# Mutational analysis of a minibinder against a class I glutamine amidotransferase

The target was a class I glutamine amidotransferase from Gammaproteobacteria.

Target sequence: MFLIIQTGDPVPAAINQFGRFSDWFIRGMAIENRHALTVDVHLSQSLPTVEKAIETLTGIIITGSPAMVTDRDDWLVKTQRWLNQSLAYNIPTLGVCFGHQLLADLLGGQVAYNPKGRNLGLSEFTLSNHASTDSLLQSISQHVSIPTFASHMQQVKTLPQSATLLGCCELDENHAFRAEELLWGVQFHPEWNTAITQTYIKVRSEVLIEEGADPAKMITQLQPCDESYGLLAKFAAIAEAHAQR

Starting minibinder sequence: RRRLSPEDRELLNAAFRLMYAQANDPDAREARERGEESPAERELREAFERYQDATGDEDDAAFERLMRLLREQ

Modelled complex:
Amino acid sequence: MFLIIQTGDPVPAAINQFGRFSDWFIRGMAIENRHALTVDVHLSQSLPTVEKAIETLTGIIITGSPAMVTDRDDWLVKTQRWLNQSLAYNIPTLGVCFGHQLLADLLGGQVAYNPKGRNLGLSEFTLSNHASTDSLLQSISQHVSIPTFASHMQQVKTLPQSATLLGCCELDENHAFRAEELLWGVQFHPEWNTAITQTYIKVRSEVLIEEGADPAKMITQLQPCDESYGLLAKFAAIAEAHAQR
Amino acid sequence: RRRLSPEDRELLNAAFRLMYAQANDPDAREARERGEESPAERELREAFERYQDATGDEDDAAFERLMRLLREQ
């Protein structure tokens, strides 16, 4: 069973056309719906107790959110407490966007607002020297960099001391990391496609213009991010192989 | 952590998904309050809840009872 810790909802325009964050992860991971349990922790739904969940748990996904880690919402603190207990069991874990920040904060890192403002749309992700030996990123390590989709106002300013840096982008030095053997954070959105990203740029067009961006140009520059998207199925395969050990 | 057969993992996964869907569905909760839960459905739900709450010496007994009920479905 893959546990999807859902920490928020997409903008309404994206929900209506593409479904919820959990639907995007299930599709990208190439897993069946019956093999996923989605828990809406941002709506105060309870997670199964760690000791019972680990009896059938294959992997953990932590989704993005419009929430801010620095706001210290009660559901966030409870979720981090649950995840902290889960560390003892070495369950493959992938935190995305808000989930990446949540994991970094949990492990003693620091989350802060981006010093250069909003990162939204196509972003170049530059792999670190550690990517070639990382079980998740090894499959793309022949590239110096890859295109990704990003959407965030905050970033991991300080990595946890236990973390290995896996890459950066121009606006964010700590854009992906691994901690433990099988715990990853990525700030970019492997679960997004061009249509989802375009929807977010359109919804935010007014604020983007106020920030000095060009939403129309940002949309014309979008391209498929196949290497980033492929990371979801790779994570699922790592998790399935680990569960059989 | 228990070693589960593939079949028992599928049963336990289905139980988690069912019980969490029911717990988070106001319509399912309201139906139970109206007495629309069968004796078999109630027995399974109660066994799952006991399994979730079980600790120490009670854990194995609660697990085995839950799995017996799931295999009988």

However plausible they seem, all structures and binding effects described here were predicted by computation, and none was measured.

## The first helix and its target partners

In round 1, the binder mutations R9Q/Q52Y ranked worse than the starting design, which remained the parent. Binder R9 had lain against target T56 and hydrogen-bonded to its backbone and to target T58. The shorter glutamine bonded only to the backbone of target E55, and binder N13 also lost hold of T56. In the third helix, Y52 kept contact with target K52 and added contacts with target T49. The losses may have outweighed these gains, but the mutations were not tested separately.

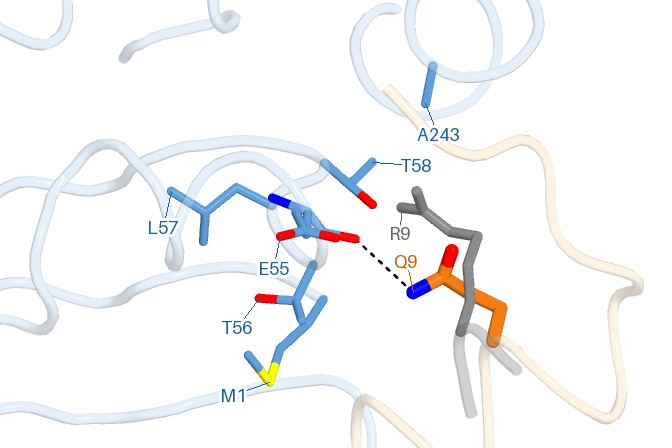
R9Q near target E55, T56 and T58, with the old side chain gray, the new one orange and target residues blue. Dashes in these pictures mark polar contacts in a single prediction; the discussion ignores those that don't recur across predictions.

Round 2 introduced R17D, which also ranked worse. The binder's arginine had hydrogen-bonded to the backbone of target N33 and A36 and rested on R34, whereas aspartate only grazed the site. Its short, charged side chain probably supplied neither the hydrogen bonds nor any packing to replace them.

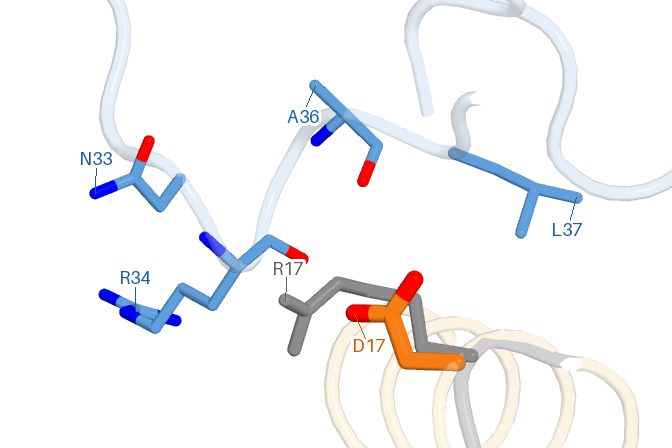
R17D beside target N33, R34, A36 and L37.

With Y20M, round 3 ranked better and supplied a new parent. Methionine met the same target residues as tyrosine, L37, L47 and P48, so its flexible, nonpolar chain may simply have fitted this hydrophobic patch more comfortably. Nearby, binder F16 reached target A53, binder N24 moved its hydrogen bond from target Q45 to the S46 backbone, and the backbone of binder Q52 bonded to target T49.

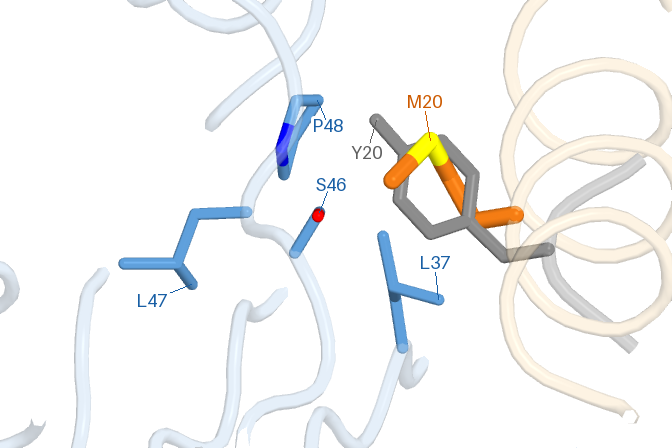
Y20M with target L37, S46, L47 and P48.

R17I, in round 4, left the ranking about unchanged and was not kept. Isoleucine gave up arginine's hydrogen bonds but lay along target R34, H35, A36 and L37. Broader packing apparently compensated, suggesting that this position did not require a positive charge.

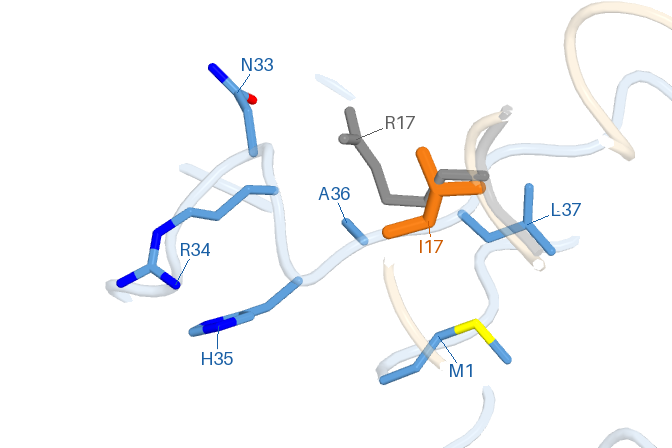
R17I alongside the target stretch from N33 to L37.

Round 5 combined F16Y/R17W and ranked far worse. Binder F16 had sat among target M1, P48, K52, A53 and T56. Tyrosine kept part of that packing but met K52 and A53 through hydrogen bonds to their backbone, while tryptophan barely engaged the site arginine had held. Either a hydroxyl in a largely nonpolar pocket or an ill-fitting indole could have been responsible.

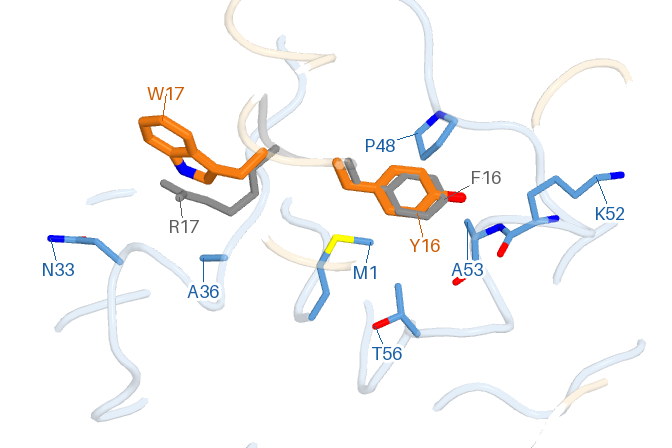
F16Y/R17W among target M1, N33, A36, P48, K52, A53 and T56.

## The N-terminal loop and the middle of the first helix

In round 6, L4K ranked far worse than the parent. Binder L4 had only brushed target E55, yet the lysine variant could not be placed reliably on the target. So slight a contact did not explain the result, although leucine may have helped organize the binder's own loop.

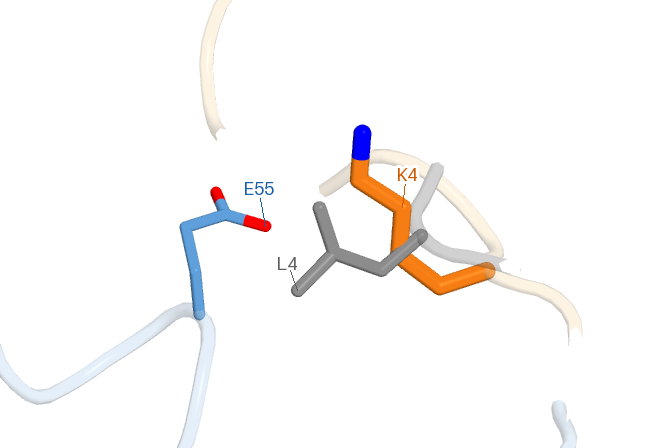
L4K near target E55.

The pair N13I/D53E ranked better in round 7 and was carried forward with Y20M. Isoleucine lost asparagine's hydrogen bond to target T56 but kept the packing against M1 and T56 and extended it to H35, against which binder E10 now also rested. Binder position 53 made no steady target contact before or after. A better nonpolar fit at position 13 was the likelier explanation, though neither mutation was isolated.

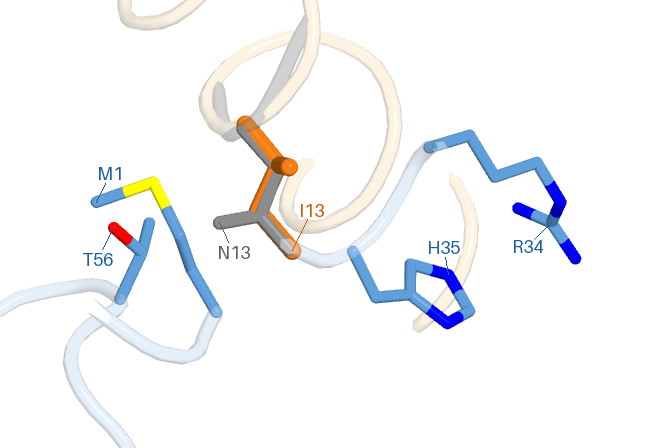
N13I with target M1, R34, H35 and T56.

Round 8 tested R17I/A21N, which ranked about level with the new parent and was set aside. Isoleucine again exchanged hydrogen bonds for packing along target R34 to L37. Binder N21 only skimmed target L37 and T38, adding little where alanine had made no stable contact.

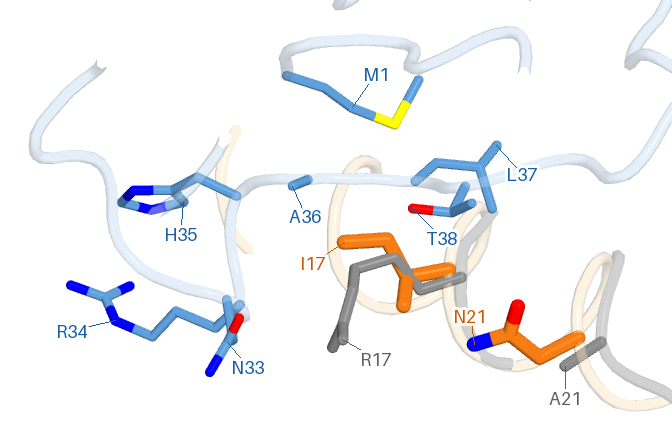
R17I/A21N beside the target segment from N33 to T38.

I13N/Q52M ranked worse in round 9. The restored asparagine regained its bond to target T56 but lacked isoleucine's packing. Binder M52 lay against target P48, T49 and K52, but the hydrogen bonds that glutamine had made with T49 disappeared. Both exchanges could have contributed.

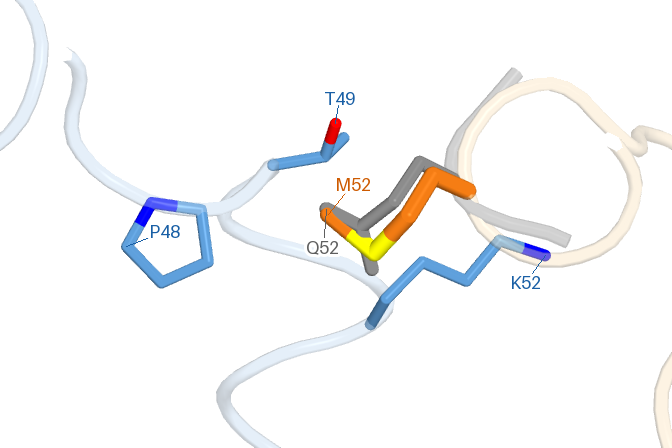
Q52M with target P48, T49 and K52.

Round 10, A15G/R17K, made no appreciable difference to the ranking, and the parent stayed. Lysine, also long and positively charged, preserved the bonds to the backbone of target N33 and A36 and leaned on R34 and L37. Binder position 15 had no steady target partner in either form, and binder I13 lost contact with target H35 without evident cost.

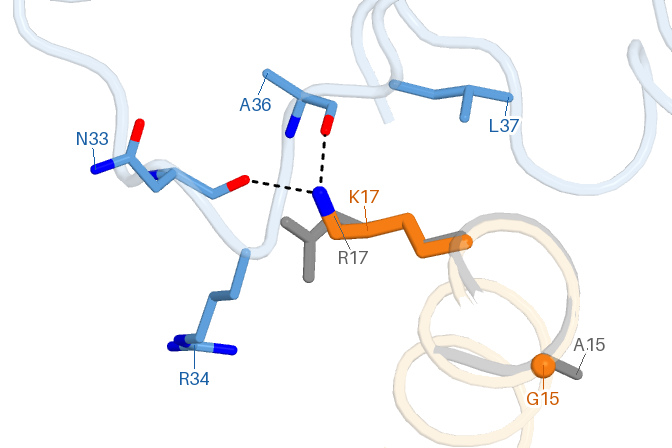
A15G/R17K, shown with target N33, R34, A36 and L37.

## Contacts around the target segment from Q45 to T56

In round 11, F16V/D59E ranked worse. Valine barely reached the pocket that the binder's phenyl ring had filled between target M1, P48, K52 and A53. Glutamate still touched target K52 but, despite keeping the charge, lost aspartate's salt bridge to it. The underfilled pocket, the broken ion pair or both may have caused the decline.

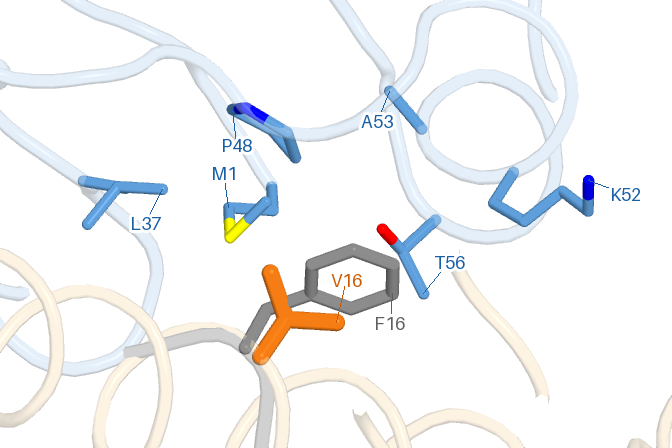
F16V among target M1, L37, P48, K52, A53 and T56.

Round 12 brought I13N/N24E and a far worse ranking. Binder N13 again bonded to target T56 but did not reach H35. At binder position 24, glutamate stayed against target Q45 but lost the bond to the S46 backbone, perhaps because a carboxylate, unlike an amide, cannot donate a hydrogen bond. As in round 9, the cost of the reversion could not be separated from that of its partner.

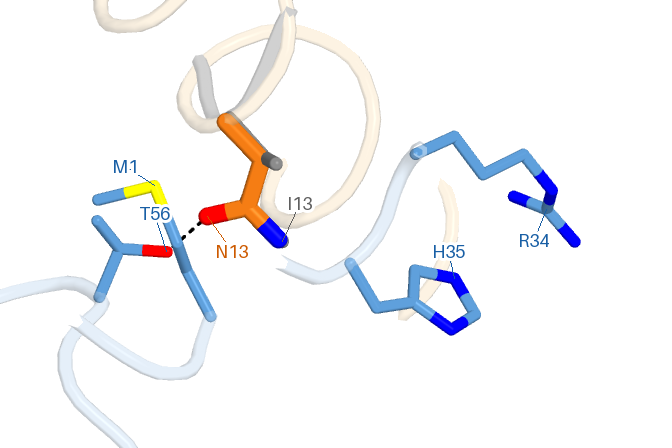
I13N with target M1, R34, H35 and T56.

F63Y ranked about the same as the parent in round 13 and was not retained. Binder F63, in the fourth helix, had scarcely touched target E55, and tyrosine made no lasting contact, consistent with a peripheral position.

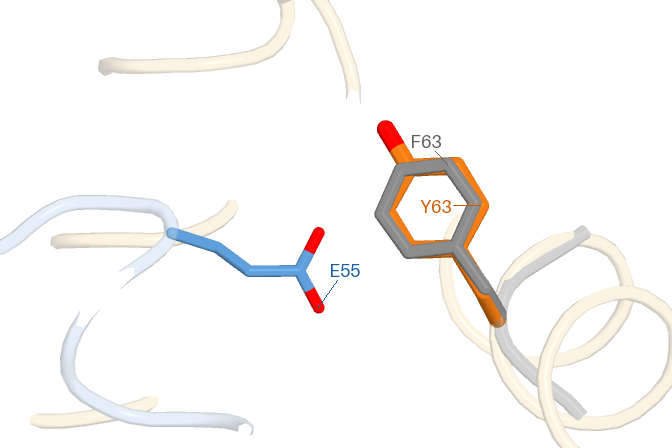
F63Y, shown with target E55.

The single mutation of round 14, Y51V, ranked far worse. Binder Y51 had packed against target K52, bonded to it through its own backbone and hydrogen-bonded to target E55. Valine kept only the packing, and binder R9, R17 and Q52 also lost contacts. The tyrosine's reach and hydroxyl therefore seemed to help seat the wider interface.

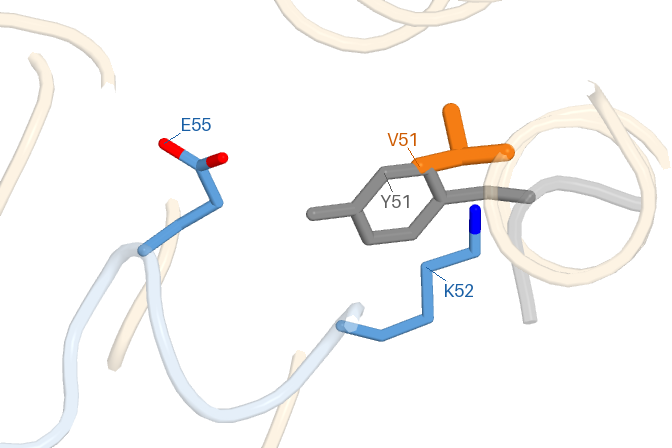
Y51V beside target K52 and E55.

## Charged and polar contacts around the nonpolar center

Round 15 paired R2Y/R17E and ranked far worse. In the parent, binder R2 had formed a salt bridge with target E55, and binder R17 had bonded to the backbone of target N33 and A36. The variant had no dependable placement, so its contacts could not be read. An acid near the backbone carbonyls may have been unfavorable, as with R17D, but losing the salt bridge could have mattered as much.

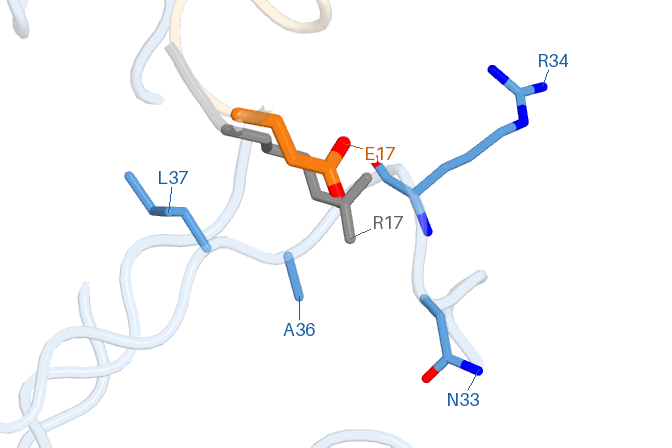
R17E with target N33, R34, A36 and L37.

R9L/E10Y likewise ranked far worse in round 16. Binder R9 had hydrogen-bonded to target T56 and T58, while binder E10 had made a salt bridge with target R34 and a hydrogen bond with H35. With both replaced, the binder's position became uncertain, suggesting that one or both of these charged residues helped orient the helix.

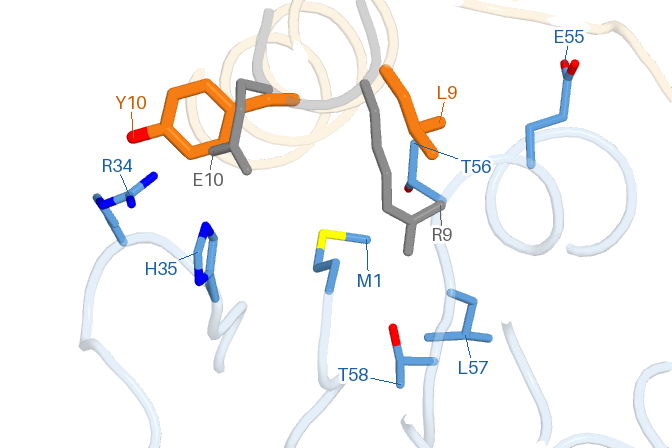
R9L/E10Y laid onto the earlier design's pose, near target R34, H35, T56 and T58.

Tested alone in round 17, A21N ranked on a par with the parent and was not adopted. Where the binder's alanine had no steady partner, asparagine made only glancing contact with target L37 and T38, in agreement with round 8.

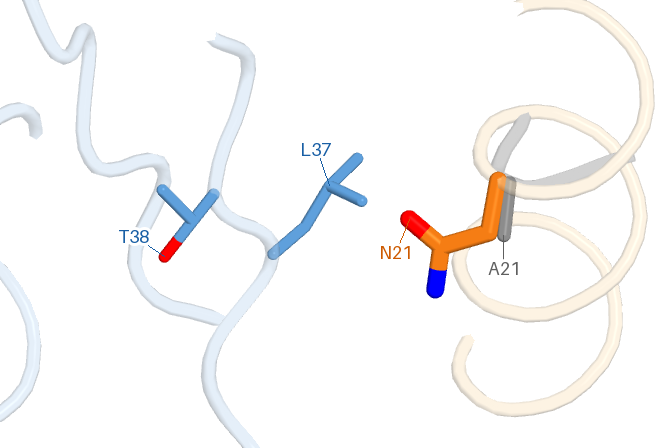
A21N near target L37 and T38.

In round 18, Q52R ranked far worse. The binder's glutamine had hydrogen-bonded to both the backbone and side chain of target T49 and rested on target K52, whereas arginine held no stable contact. The binder also appeared to shift, bringing its R50 close to the like-charged target R34. A longer, positive side chain was probably poorly suited to a site beside the target's lysine.

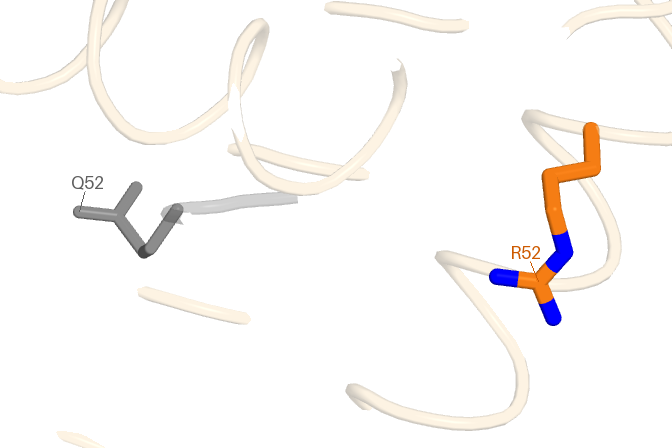
Q52R, with the old binder laid onto the new pose and no target residue close enough to be drawn.

## The interface as a whole

The best design was the product of round 7. It carried N13I/Y20M/D53E and ranked far better than the start, with a confidently predicted interface.

Final sequence: RRRLSPEDRELLIAAFRLMMAQANDPDAREARERGEESPAERELREAFERYQEATGDEDDAAFERLMRLLREQ

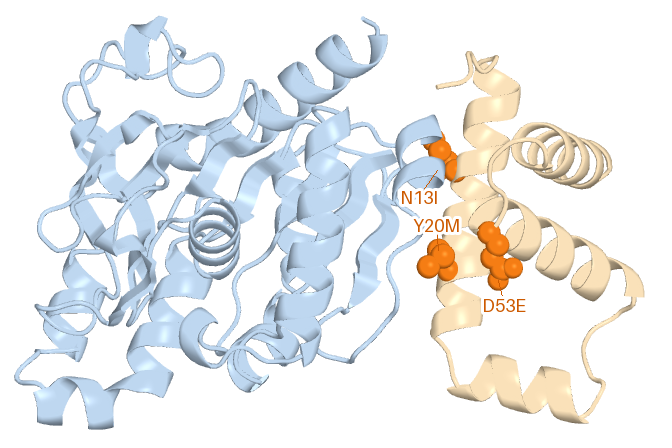
The final complex, with the target pale blue, the binder pale orange and the side chains changed by N13I/Y20M/D53E as orange spheres.

The predictions favored a nonpolar stripe along the binder's first helix: I13 against target M1, H35 and T56, F16 between target M1, P48, K52 and A53, and M20 on target L37, L47 and P48. Of these preferences, only methionine over tyrosine at position 20 was shown by a single mutation. Binder position 17 accepted either a long hydrogen-bond donor, arginine or lysine, or the packing of isoleucine.

Around this stripe, the predictions favored keeping the polar contacts, most clearly those of binder Y51 with target K52 and E55 and of binder Q52 with target T49. Paired mutations gave less direct support to the salt bridges from binder R2, E10 and D59 to target E55, R34 and K52, respectively, and to the hydrogen bonds of binder R9 and N24. The changes tried at binder positions 15, 21 and 63 mattered little. For predicted binding, the clearest things to avoid in the binder were an acid at position 17, a small side chain such as valine at 51, arginine at 52 and lysine in place of L4.